Client: The residue that catches my eye on this target is a tyrosine, the only aromatic side chain in the site. It sits on a helix, near a proline-bearing loop and two strands. The target is a phosphoesterase from Verrucomicrobiota, and the binder is a small three-stranded protein with flanking helices.
The target's sequence: MTTIGILSDNHSDWSPGIAEALAGVDAIIHAGDIGPYQIISELEAIAPTTVVLGNTDGDLPINETAVTTLGGKKFFVQHIVEPYRLEAPLRERLNRVQPDVVVFGHTHKPFCETVNGILFLNPGSVTRPRGQHPPSLVRLTIESDELKPQFIEM
The starting binder's sequence: MSEEEKRKKALKDFLKEKLAPKSEGFEREIKTYEEDGKVRLFVAHLYNPETEEEVSLVYSYDSVLKIYEESLKQ

Here is the predicted structure of the unmutated complex.
Amino acid sequence: MTTIGILSDNHSDWSPGIAEALAGVDAIIHAGDIGPYQIISELEAIAPTTVVLGNTDGDLPINETAVTTLGGKKFFVQHIVEPYRLEAPLRERLNRVQPDVVVFGHTHKPFCETVNGILFLNPGSVTRPRGQHPPSLVRLTIESDELKPQFIEM
Amino acid sequence: MSEEEKRKKALKDFLKEKLAPKSEGFEREIKTYEEDGKVRLFVAHLYNPETEEEVSLVYSYDSVLKIYEESLKQ
Repeated sequence: MTTIGILSDNHSDWSPGIAEALAGVDAIIHAGDIGPYQIISELEAIAPTTVVLGNTDGDLPINETAVTTLGGKKFFVQHIVEPYRLEAPLRERLNRVQPDVVVFGHTHKPFCETVNGILFLNPGSVTRPRGQHPPSLVRLTIESDELKPQFIEM
Repeated sequence: MSEEEKRKKALKDFLKEKLAPKSEGFEREIKTYEEDGKVRLFVAHLYNPETEEEVSLVYSYDSVLKIYEESLKQ
């Protein structure tokens, strides 16, 4: 059993509840719009952390995309994704990479749907939600080849 | 080279070696993020051209330094 903490869109804010929600995870994915580097340091202190740049991030020497395997599942991470309207470059990249999960952010709204055999997962904003959504993150459990996302309200 | 630049290089080399067994087949490049003239993060860019896996792993300066200093206690 592998548990992945997934969060996004801190926008320079941090709360102790984030560390509590991420306690005991095996790895962390942050989908961008981080803010100051100290947020990354907080996450790294909890578990190995994969990050991508968001549209509001500054000069962090971090890639805009990530492709990694965690718990036997392949993850593609990019800050801006429209699951129902994939632009051609992204669609072609996903066809080549064949991920199990696409993790994204940007909208500050939770999203959890399988589209064309891929789980598209937006954890919402962990600090600055939009619409009538609470602030949130996701604990994704991988067990017996099954993906079990759990949204956690902050 | 200054003492700070020597330490930076030593920590980069250490981290690259520490990652080698877990990243066979990956190209590895260690970058730093600096603030106020001080190294705050090491960022390991890993890329596997055969699988197209790519990831940025981020380590705080203090966490790398701690592991490095522990490695010297033999």

Consultant: That tyrosine is Y37. In the starting model, the binder's Y33, E35, R40 and L41 all touch it, while the third binder strand runs along the target's loop and strands. Keep one caution in mind: nothing here was measured in a lab. The structures are computed, and each effect is called from a structure prediction model's own score for the interface. Whether any of these designs really binds is unknown.

Client: Start with S56->Q, on the binder's third strand. Does it raise binding?

Consultant: It does, by prediction, so Q56 joins the current lead. S56 hydrogen-bonds only to the target's N63, through both its side chain and its backbone. Q56 keeps those bonds, adds others to the backbones of V51 and T65, and also rests against I62. The likely reason is length: glutamine is still polar but reaches further than serine.

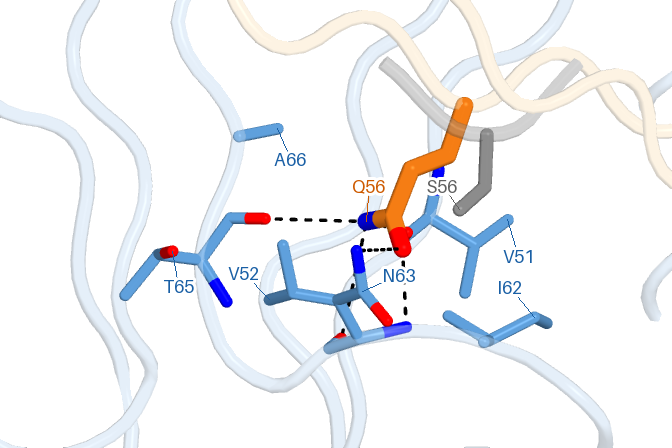
Close-up of S56->Q, with the old side chain in gray, the new one in orange and the target's V51, V52, I62, N63, T65 and A66 in blue. These views use one predicted model apiece and draw its polar contacts as dashes; some don't hold up in repeat predictions, and the text doesn't count them.

Client: The next round stays at that position with Q56->I. In what direction, if any, would it move binding?

Consultant: Downward, and by a large predicted margin, so Q56 stays. I56 still touches the target's I62 and N63, and its own backbone hydrogen-bonds to T50. Every side-chain hydrogen bond Q56 made to V51, N63 and T65 is gone. Isoleucine is nonpolar and can't replace them, which probably explains much of the drop.

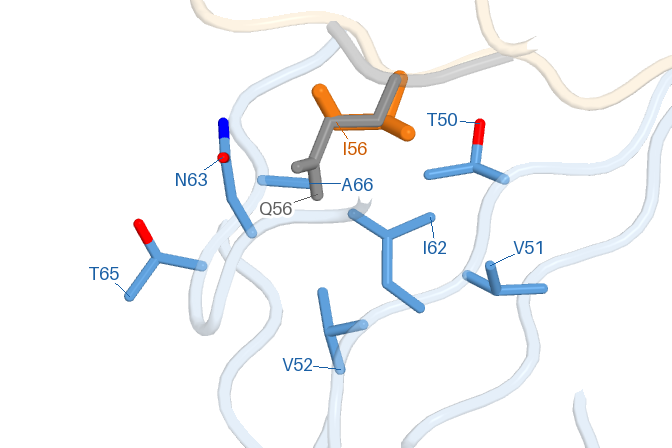
Close-up of Q56->I, with the target's T50, V51, V52, I62, N63, T65 and A66.

Client: Now a double mutation, V43->A + Q56->E, on the second and third strands. What is the net effect on binding?

Consultant: No net effect is predicted, and the current lead stands. A43 keeps the touch on the target's P61 but loses V43's contact with I62. E56 still hydrogen-bonds to N63 and pairs backbone to backbone with V51, though it gives up Q56's bond to the backbone of T65. Glutamate is about as long as glutamine and also polar, which may be why it copes. With two mutations together, though, one could be masking the other.

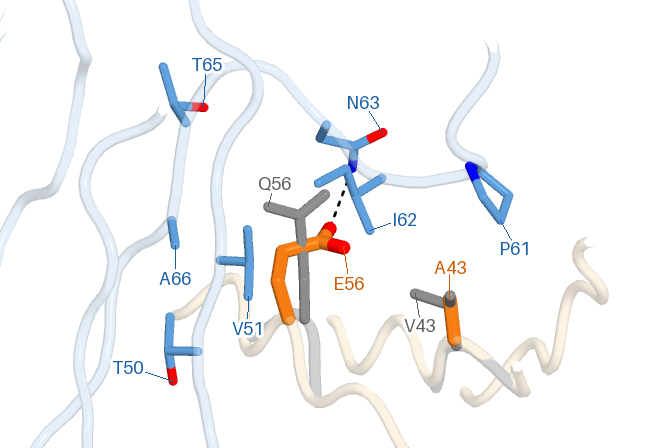
Close-up of V43->A + Q56->E, with the target's T50, V51, P61, I62, N63, T65 and A66.

Client: Back toward the tyrosine: L41->K, on the second strand. Does it undermine what the current lead already does well?

Consultant: Yes, it undermines it severely in the prediction, so L41 remains. L41 lies against the target's Y37 and I40, a largely nonpolar patch. The model can't place K41 with any certainty, so its new contacts can't be read. A plausible reason is that a charged side chain is a poor substitute for a greasy one on that patch.

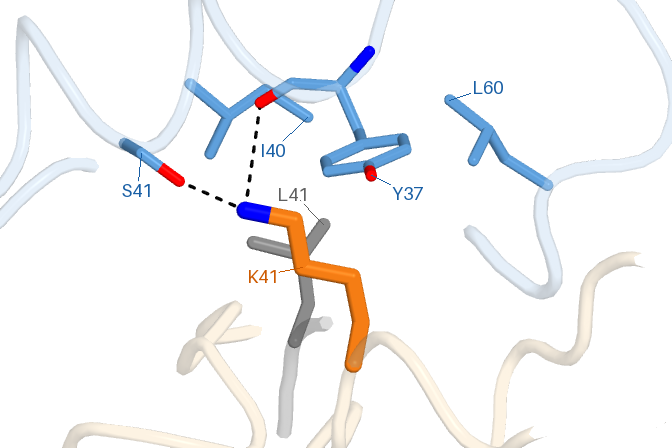
Close-up of L41->K, with the target's Y37, I40, S41 and L60.

Client: Take Y59->L, near the end of the third strand. Does it leave the binder better or worse than the current lead?

Consultant: Neither; predicted binding looks about equal, and Y59 is kept. Y59 only brushes the target's E44. L59 makes a fuller contact there, but the neighboring S60 loses a hydrogen bond from its backbone to that same glutamate. The position seems to sit at the margin of the interface, where a change of side chain costs or earns little.

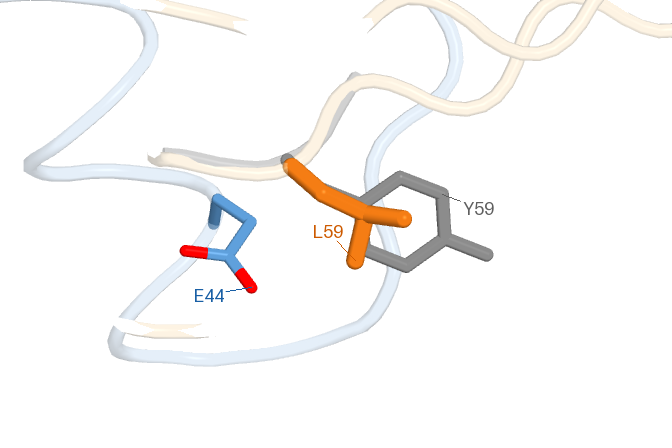
Close-up of Y59->L, with the target's E44.

Client: And Y59->F at the same place? Does that raise binding?

Consultant: It doesn't; the prediction is flat, and the current lead is unchanged. F59 grazes E44 just as Y59 does. Elsewhere, Q56 loses its contact with the target's I62 but keeps its hydrogen bonds. Removing the tyrosine's hydroxyl appears to matter little, in keeping with a marginal position.

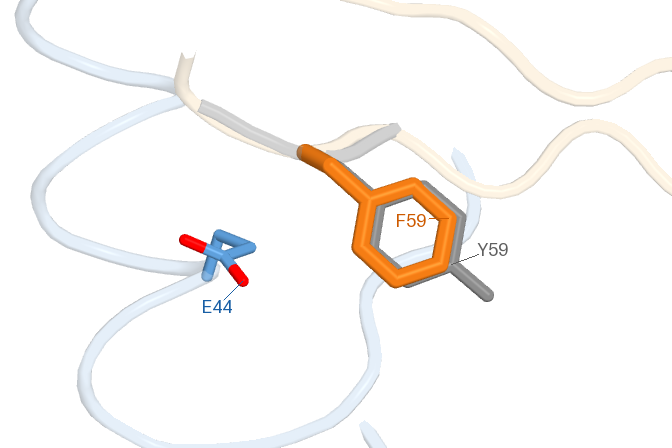
Close-up of Y59->F, with the target's E44.

Client: Y33->I is on the first strand and faces the target's tyrosine. Which way, if any, does binding move?

Consultant: In no clear direction; the predicted value stays put, and Y33 is retained. Y33 touches the target's Y37, L60 and P61. I33 holds on to Y37 and P61 but lets go of L60. Further along, V58 loses its backbone pairing with T49, while E35 gains a hydrogen bond to Y37. Isoleucine is also large and nonpolar, so it may serve well enough here without an aromatic ring.

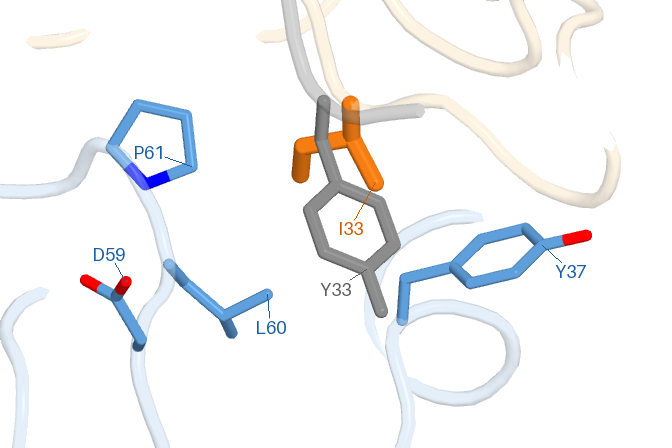
Close-up of Y33->I, with the target's Y37, D59, L60 and P61.

Client: Position 56 again, with Q56->T. What is the net effect on binding?

Consultant: A large net loss, as predicted, so the current lead keeps Q56. T56 is left touching only the target's I62, with none of the hydrogen bonds to V51, N63 or T65. Threonine is polar, so polarity alone doesn't seem to be enough. It is shorter than glutamine, and that is the likelier shortfall.

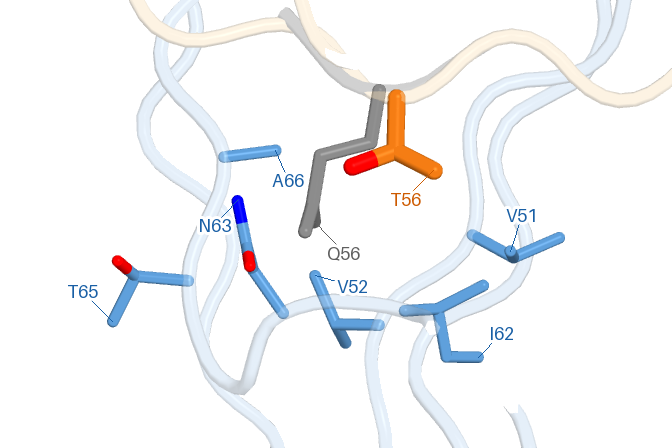
Close-up of Q56->T, with the target's V51, V52, I62, N63, T65 and A66.

Client: E54->S is also on the third strand, and it removes a negative charge. Does it undermine the current lead?

Consultant: No, it keeps pace in the prediction, though it doesn't replace the lead. E54 forms a salt bridge with the target's R93 and hydrogen bonds to N63 and T65. S54 has none of these, but its backbone still pairs with the backbone of V67. Perhaps that pairing, which doesn't depend on the side chain, is enough to hold the strand in place. The salt bridge, at any rate, doesn't look indispensable.

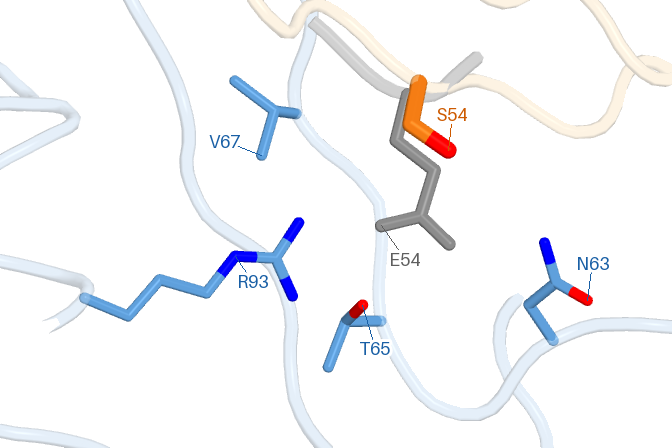
Close-up of E54->S, with the target's N63, T65, V67 and R93.

Client: V43->L enlarges a nonpolar side chain on the second strand. Better or worse than the current lead?

Consultant: Worse, by prediction, so V43 stays. The contacts give only a thin explanation. L43 touches the target's P61 and I62, just as V43 does, and the one listed loss is K31's contact with P61. The extra bulk may fit less comfortably, but that is a guess from size alone.

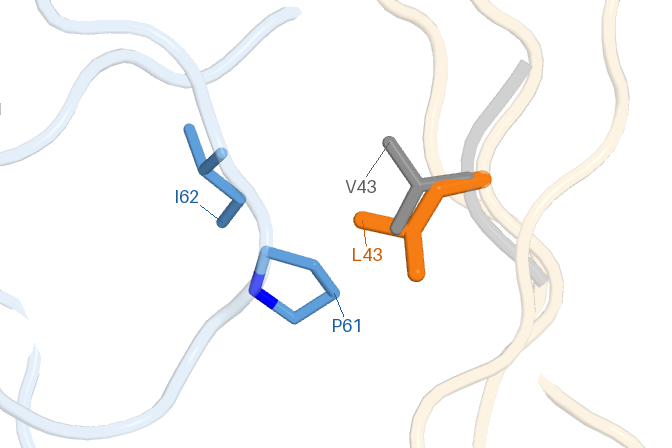
Close-up of V43->L, with the target's P61 and I62.

Client: L57->G goes the other way and strips a third-strand side chain back to nothing. Does it raise binding?

Consultant: It doesn't; it lowers the predicted binding, and L57 is kept. L57 itself only skims the target's T49 and T50, and G57 has no lasting contact. The neighbors shift too: L41 loses I40, and V58 loses its contact and backbone pairing with T49. Those V58 losses also came with Y33->I, which was flat, so they can't be the whole story. Glycine's lack of a side chain, and the flexibility that brings, may be part of it.

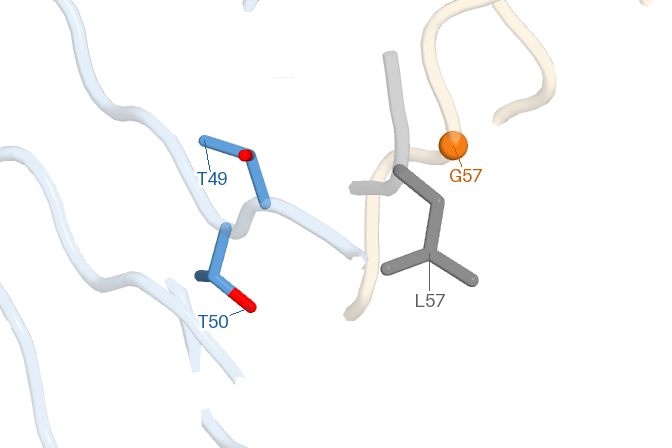
Close-up of L57->G, with the target's T49 and T50.

Client: What about T32->Q, on the first strand? In what direction would binding move?

Consultant: None that the prediction can see; it stays level, and T32 remains. Both T32 and Q32 come only faintly near the target's P61. Small contacts appear elsewhere, from Y59 to E44 and from S60 to S41, without a visible benefit. Here the longer polar side chain seems to find nothing new to hold.

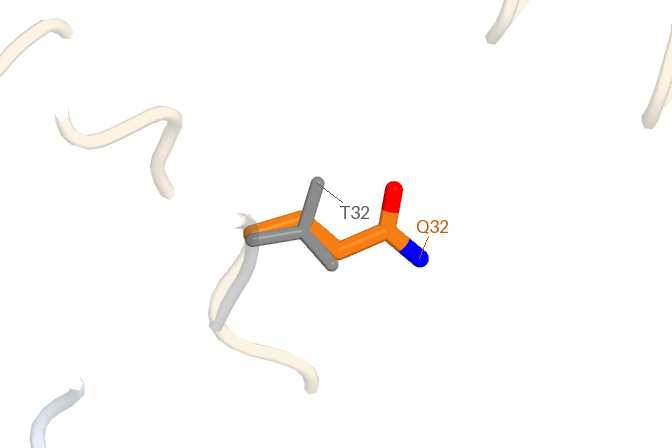
Close-up of T32->Q, where no target residue is close enough to be drawn.

Client: R40->K keeps the positive charge on the second strand. What is the net effect?

Consultant: No net effect is predicted, and the current lead carries on with R40. Either side chain lies against the target's Y37. Elsewhere, E53 gains a hydrogen bond to the backbone of T69, and Q56 loses its contact with I62. Lysine is also long and positively charged, which probably makes it a fair stand-in.

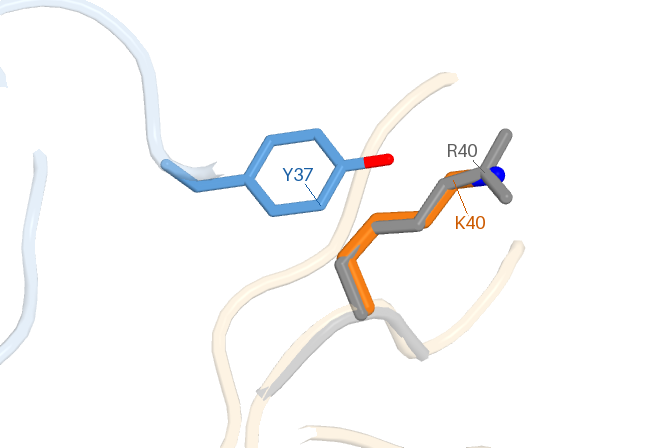
Close-up of R40->K, with the target's Y37.

Client: Q56->N keeps the same kind of polar group on a shorter side chain. Does it undermine the current lead?

Consultant: Yes, it undermines it in the prediction, though less drastically than isoleucine or threonine did, and Q56 stays. N56 still hydrogen-bonds to the target's N63 and to the backbone of T65. It loses the bond to the backbone of V51 and the contact with I62. The shorter reach is the natural suspect, since the chemistry is otherwise so similar.

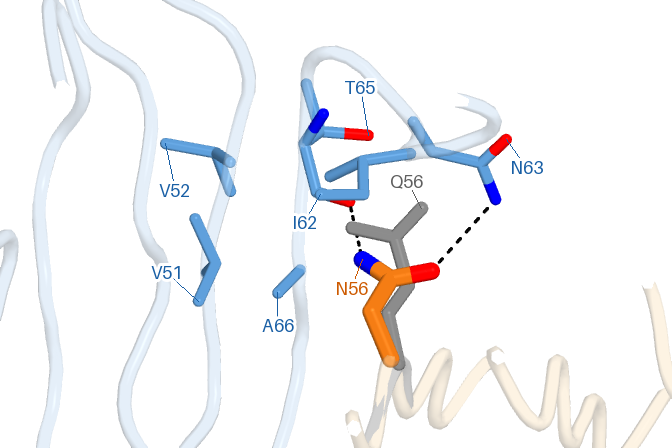
Close-up of Q56->N, with the target's V51, V52, I62, N63, T65 and A66.

Client: Another double mutation: K18->N + H45->N, one on the first helix and one on the second strand. Does it leave the binder better or worse?

Consultant: Better, by prediction, so both asparagines enter the current lead. The contacts don't readily say why. Neither K18 nor N18 has a steady contact with the target. H45 hydrogen-bonds to the backbone of the target's P61 and rests on I62, whereas N45 merely comes near N63. Gains appear nearby, such as L57 touching P48, but so do losses. No round separates the two mutations, so neither can claim the credit.

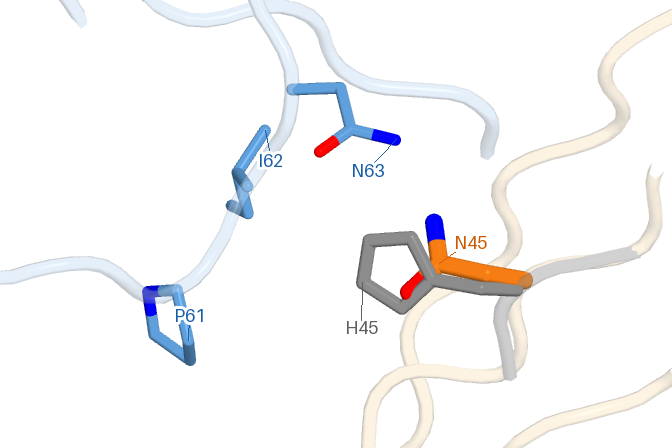
Close-up of the H45->N half of K18->N + H45->N, with the target's P61, I62 and N63.

Client: On that new lead, take L41->I + E52->K, on the second and third strands. Does the pair raise binding?

Consultant: It doesn't; it lowers predicted binding by a wide margin, and the current lead is untouched. I41 keeps the target's Y37 but loses I40. E52 forms salt bridges with R93 and R96, and K52 is left with no steady contact. Placing a positive charge near two arginines is an obvious suspect, but the pair was never split, so the blame can't be assigned firmly.

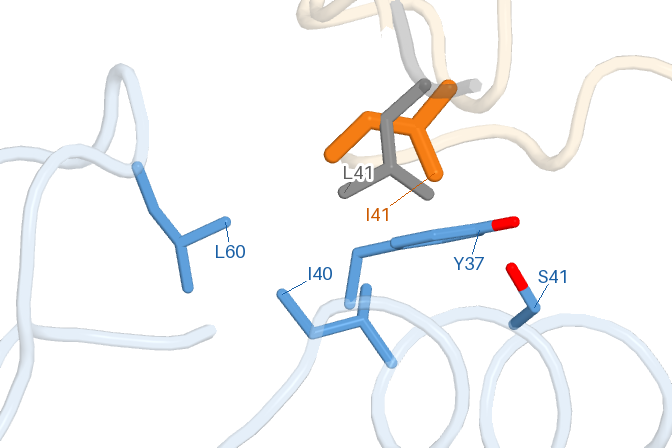
Close-up of the L41->I half of L41->I + E52->K, with the target's Y37, I40, S41 and L60.

Client: L41->K + E54->Y, on the same two strands. Which direction does binding take?

Consultant: Downward, again by a large predicted margin, so the lead keeps L41 and E54. The model places neither K41 nor Y54 with confidence, so E54's links to the target's T65, V67 and R93 have no readable replacement. L41->K was already very costly alone on the earlier lead, and that may account for much of the fall. What Y54 adds to it is unknown.

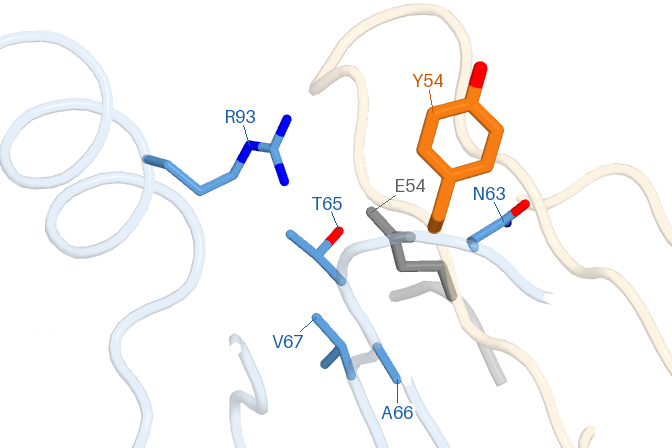
Close-up of the E54->Y half of L41->K + E54->Y, with the target's N63, T65, A66, V67 and R93.

Client: L41->V, then, a smaller nonpolar side chain at that position. What is the net effect on binding?

Consultant: No net effect in the prediction, and L41 stays in the lead. V41 touches the target's Y37 and I40, exactly as L41 does. Elsewhere, E52 loses its contact with R96 but L57 gains one with T49. Valine is nonpolar too, and that seems to be what this patch asks for, more than leucine's exact size.

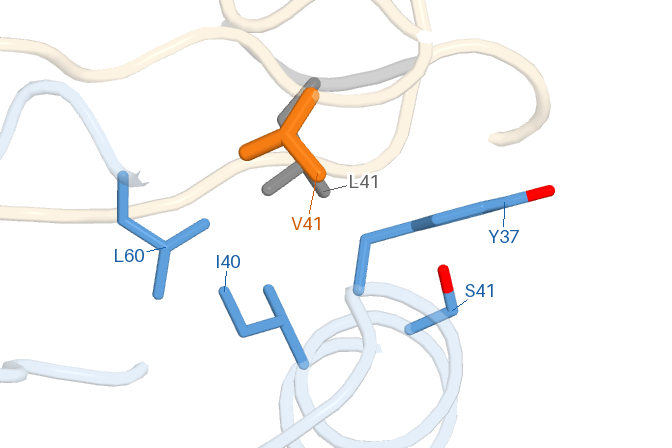
Close-up of L41->V, with the target's Y37, I40, S41 and L60.

Client: I67->A is on the second helix. Does it undermine what the current lead does well?

Consultant: No, it builds on it: predicted binding improves, and A67 is carried forward. The contacts offer no reason. Neither I67 nor A67 has a steady contact with the target, and the one listed change is a loss, Y33's contact with D59. The gain is best left unexplained.

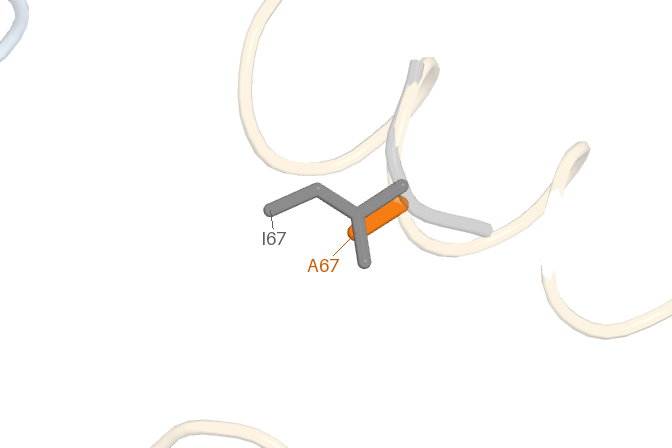
Close-up of I67->A, where no target residue is close enough to be drawn.

Client: Where does that leave the design overall?

Consultant: The best design carries S56->Q, K18->N, H45->N and I67->A, and it is predicted to bind far better than the starting one.
The final binder's sequence: MSEEEKRKKALKDFLKENLAPKSEGFEREIKTYEEDGKVRLFVANLYNPETEEEVQLVYSYDSVLKAYEESLKQ

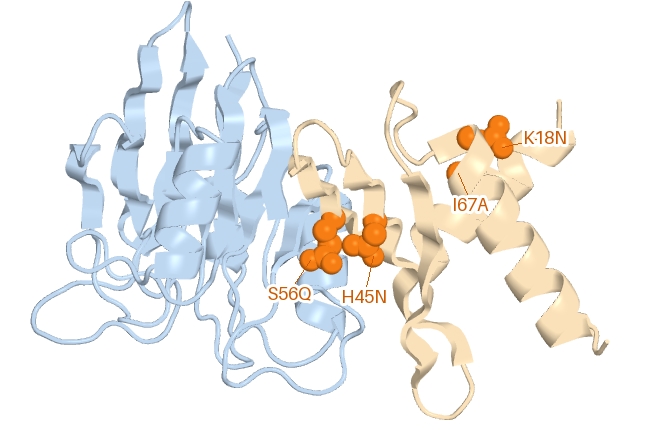
The whole final complex, with the target in pale blue, the binder in pale orange and the side chains that differ from the start as orange spheres.

Client: So what does this target want from a binder?

Consultant: Above all, the predictions favor a long, polar side chain at 56, where glutamine reaches the target's N63 and the backbone of V51. Serine, asparagine, threonine and isoleucine all score lower. Glutamate held level, but only alongside V43->A, so it is a maybe. At 41, facing Y37 and I40, they favor a nonpolar side chain: leucine or valine, and not lysine.

Client: And the charged positions?

Consultant: E52 faces the target's R93 and R96, so a negative charge makes sense there, and a positive one is best avoided. That advice leans on chemistry, because E52->K was tried only together with L41->I. E54 also bridges to R93, yet serine does about as well, so the backbone pairing with V67 may matter more. At 40, either arginine or lysine suits Y37.

Client: What about the rest?

Consultant: At 33, tyrosine and isoleucine both serve against Y37 and P61. At 43, valine is favored over the bulkier leucine, and at 57 glycine is best avoided. Positions 32 and 59 look tolerant of the changes tried. The gains from I67->A and the K18->N + H45->N pair are worth keeping, but they don't yield a contact rule, and a lab test would still have to show whether any of this holds.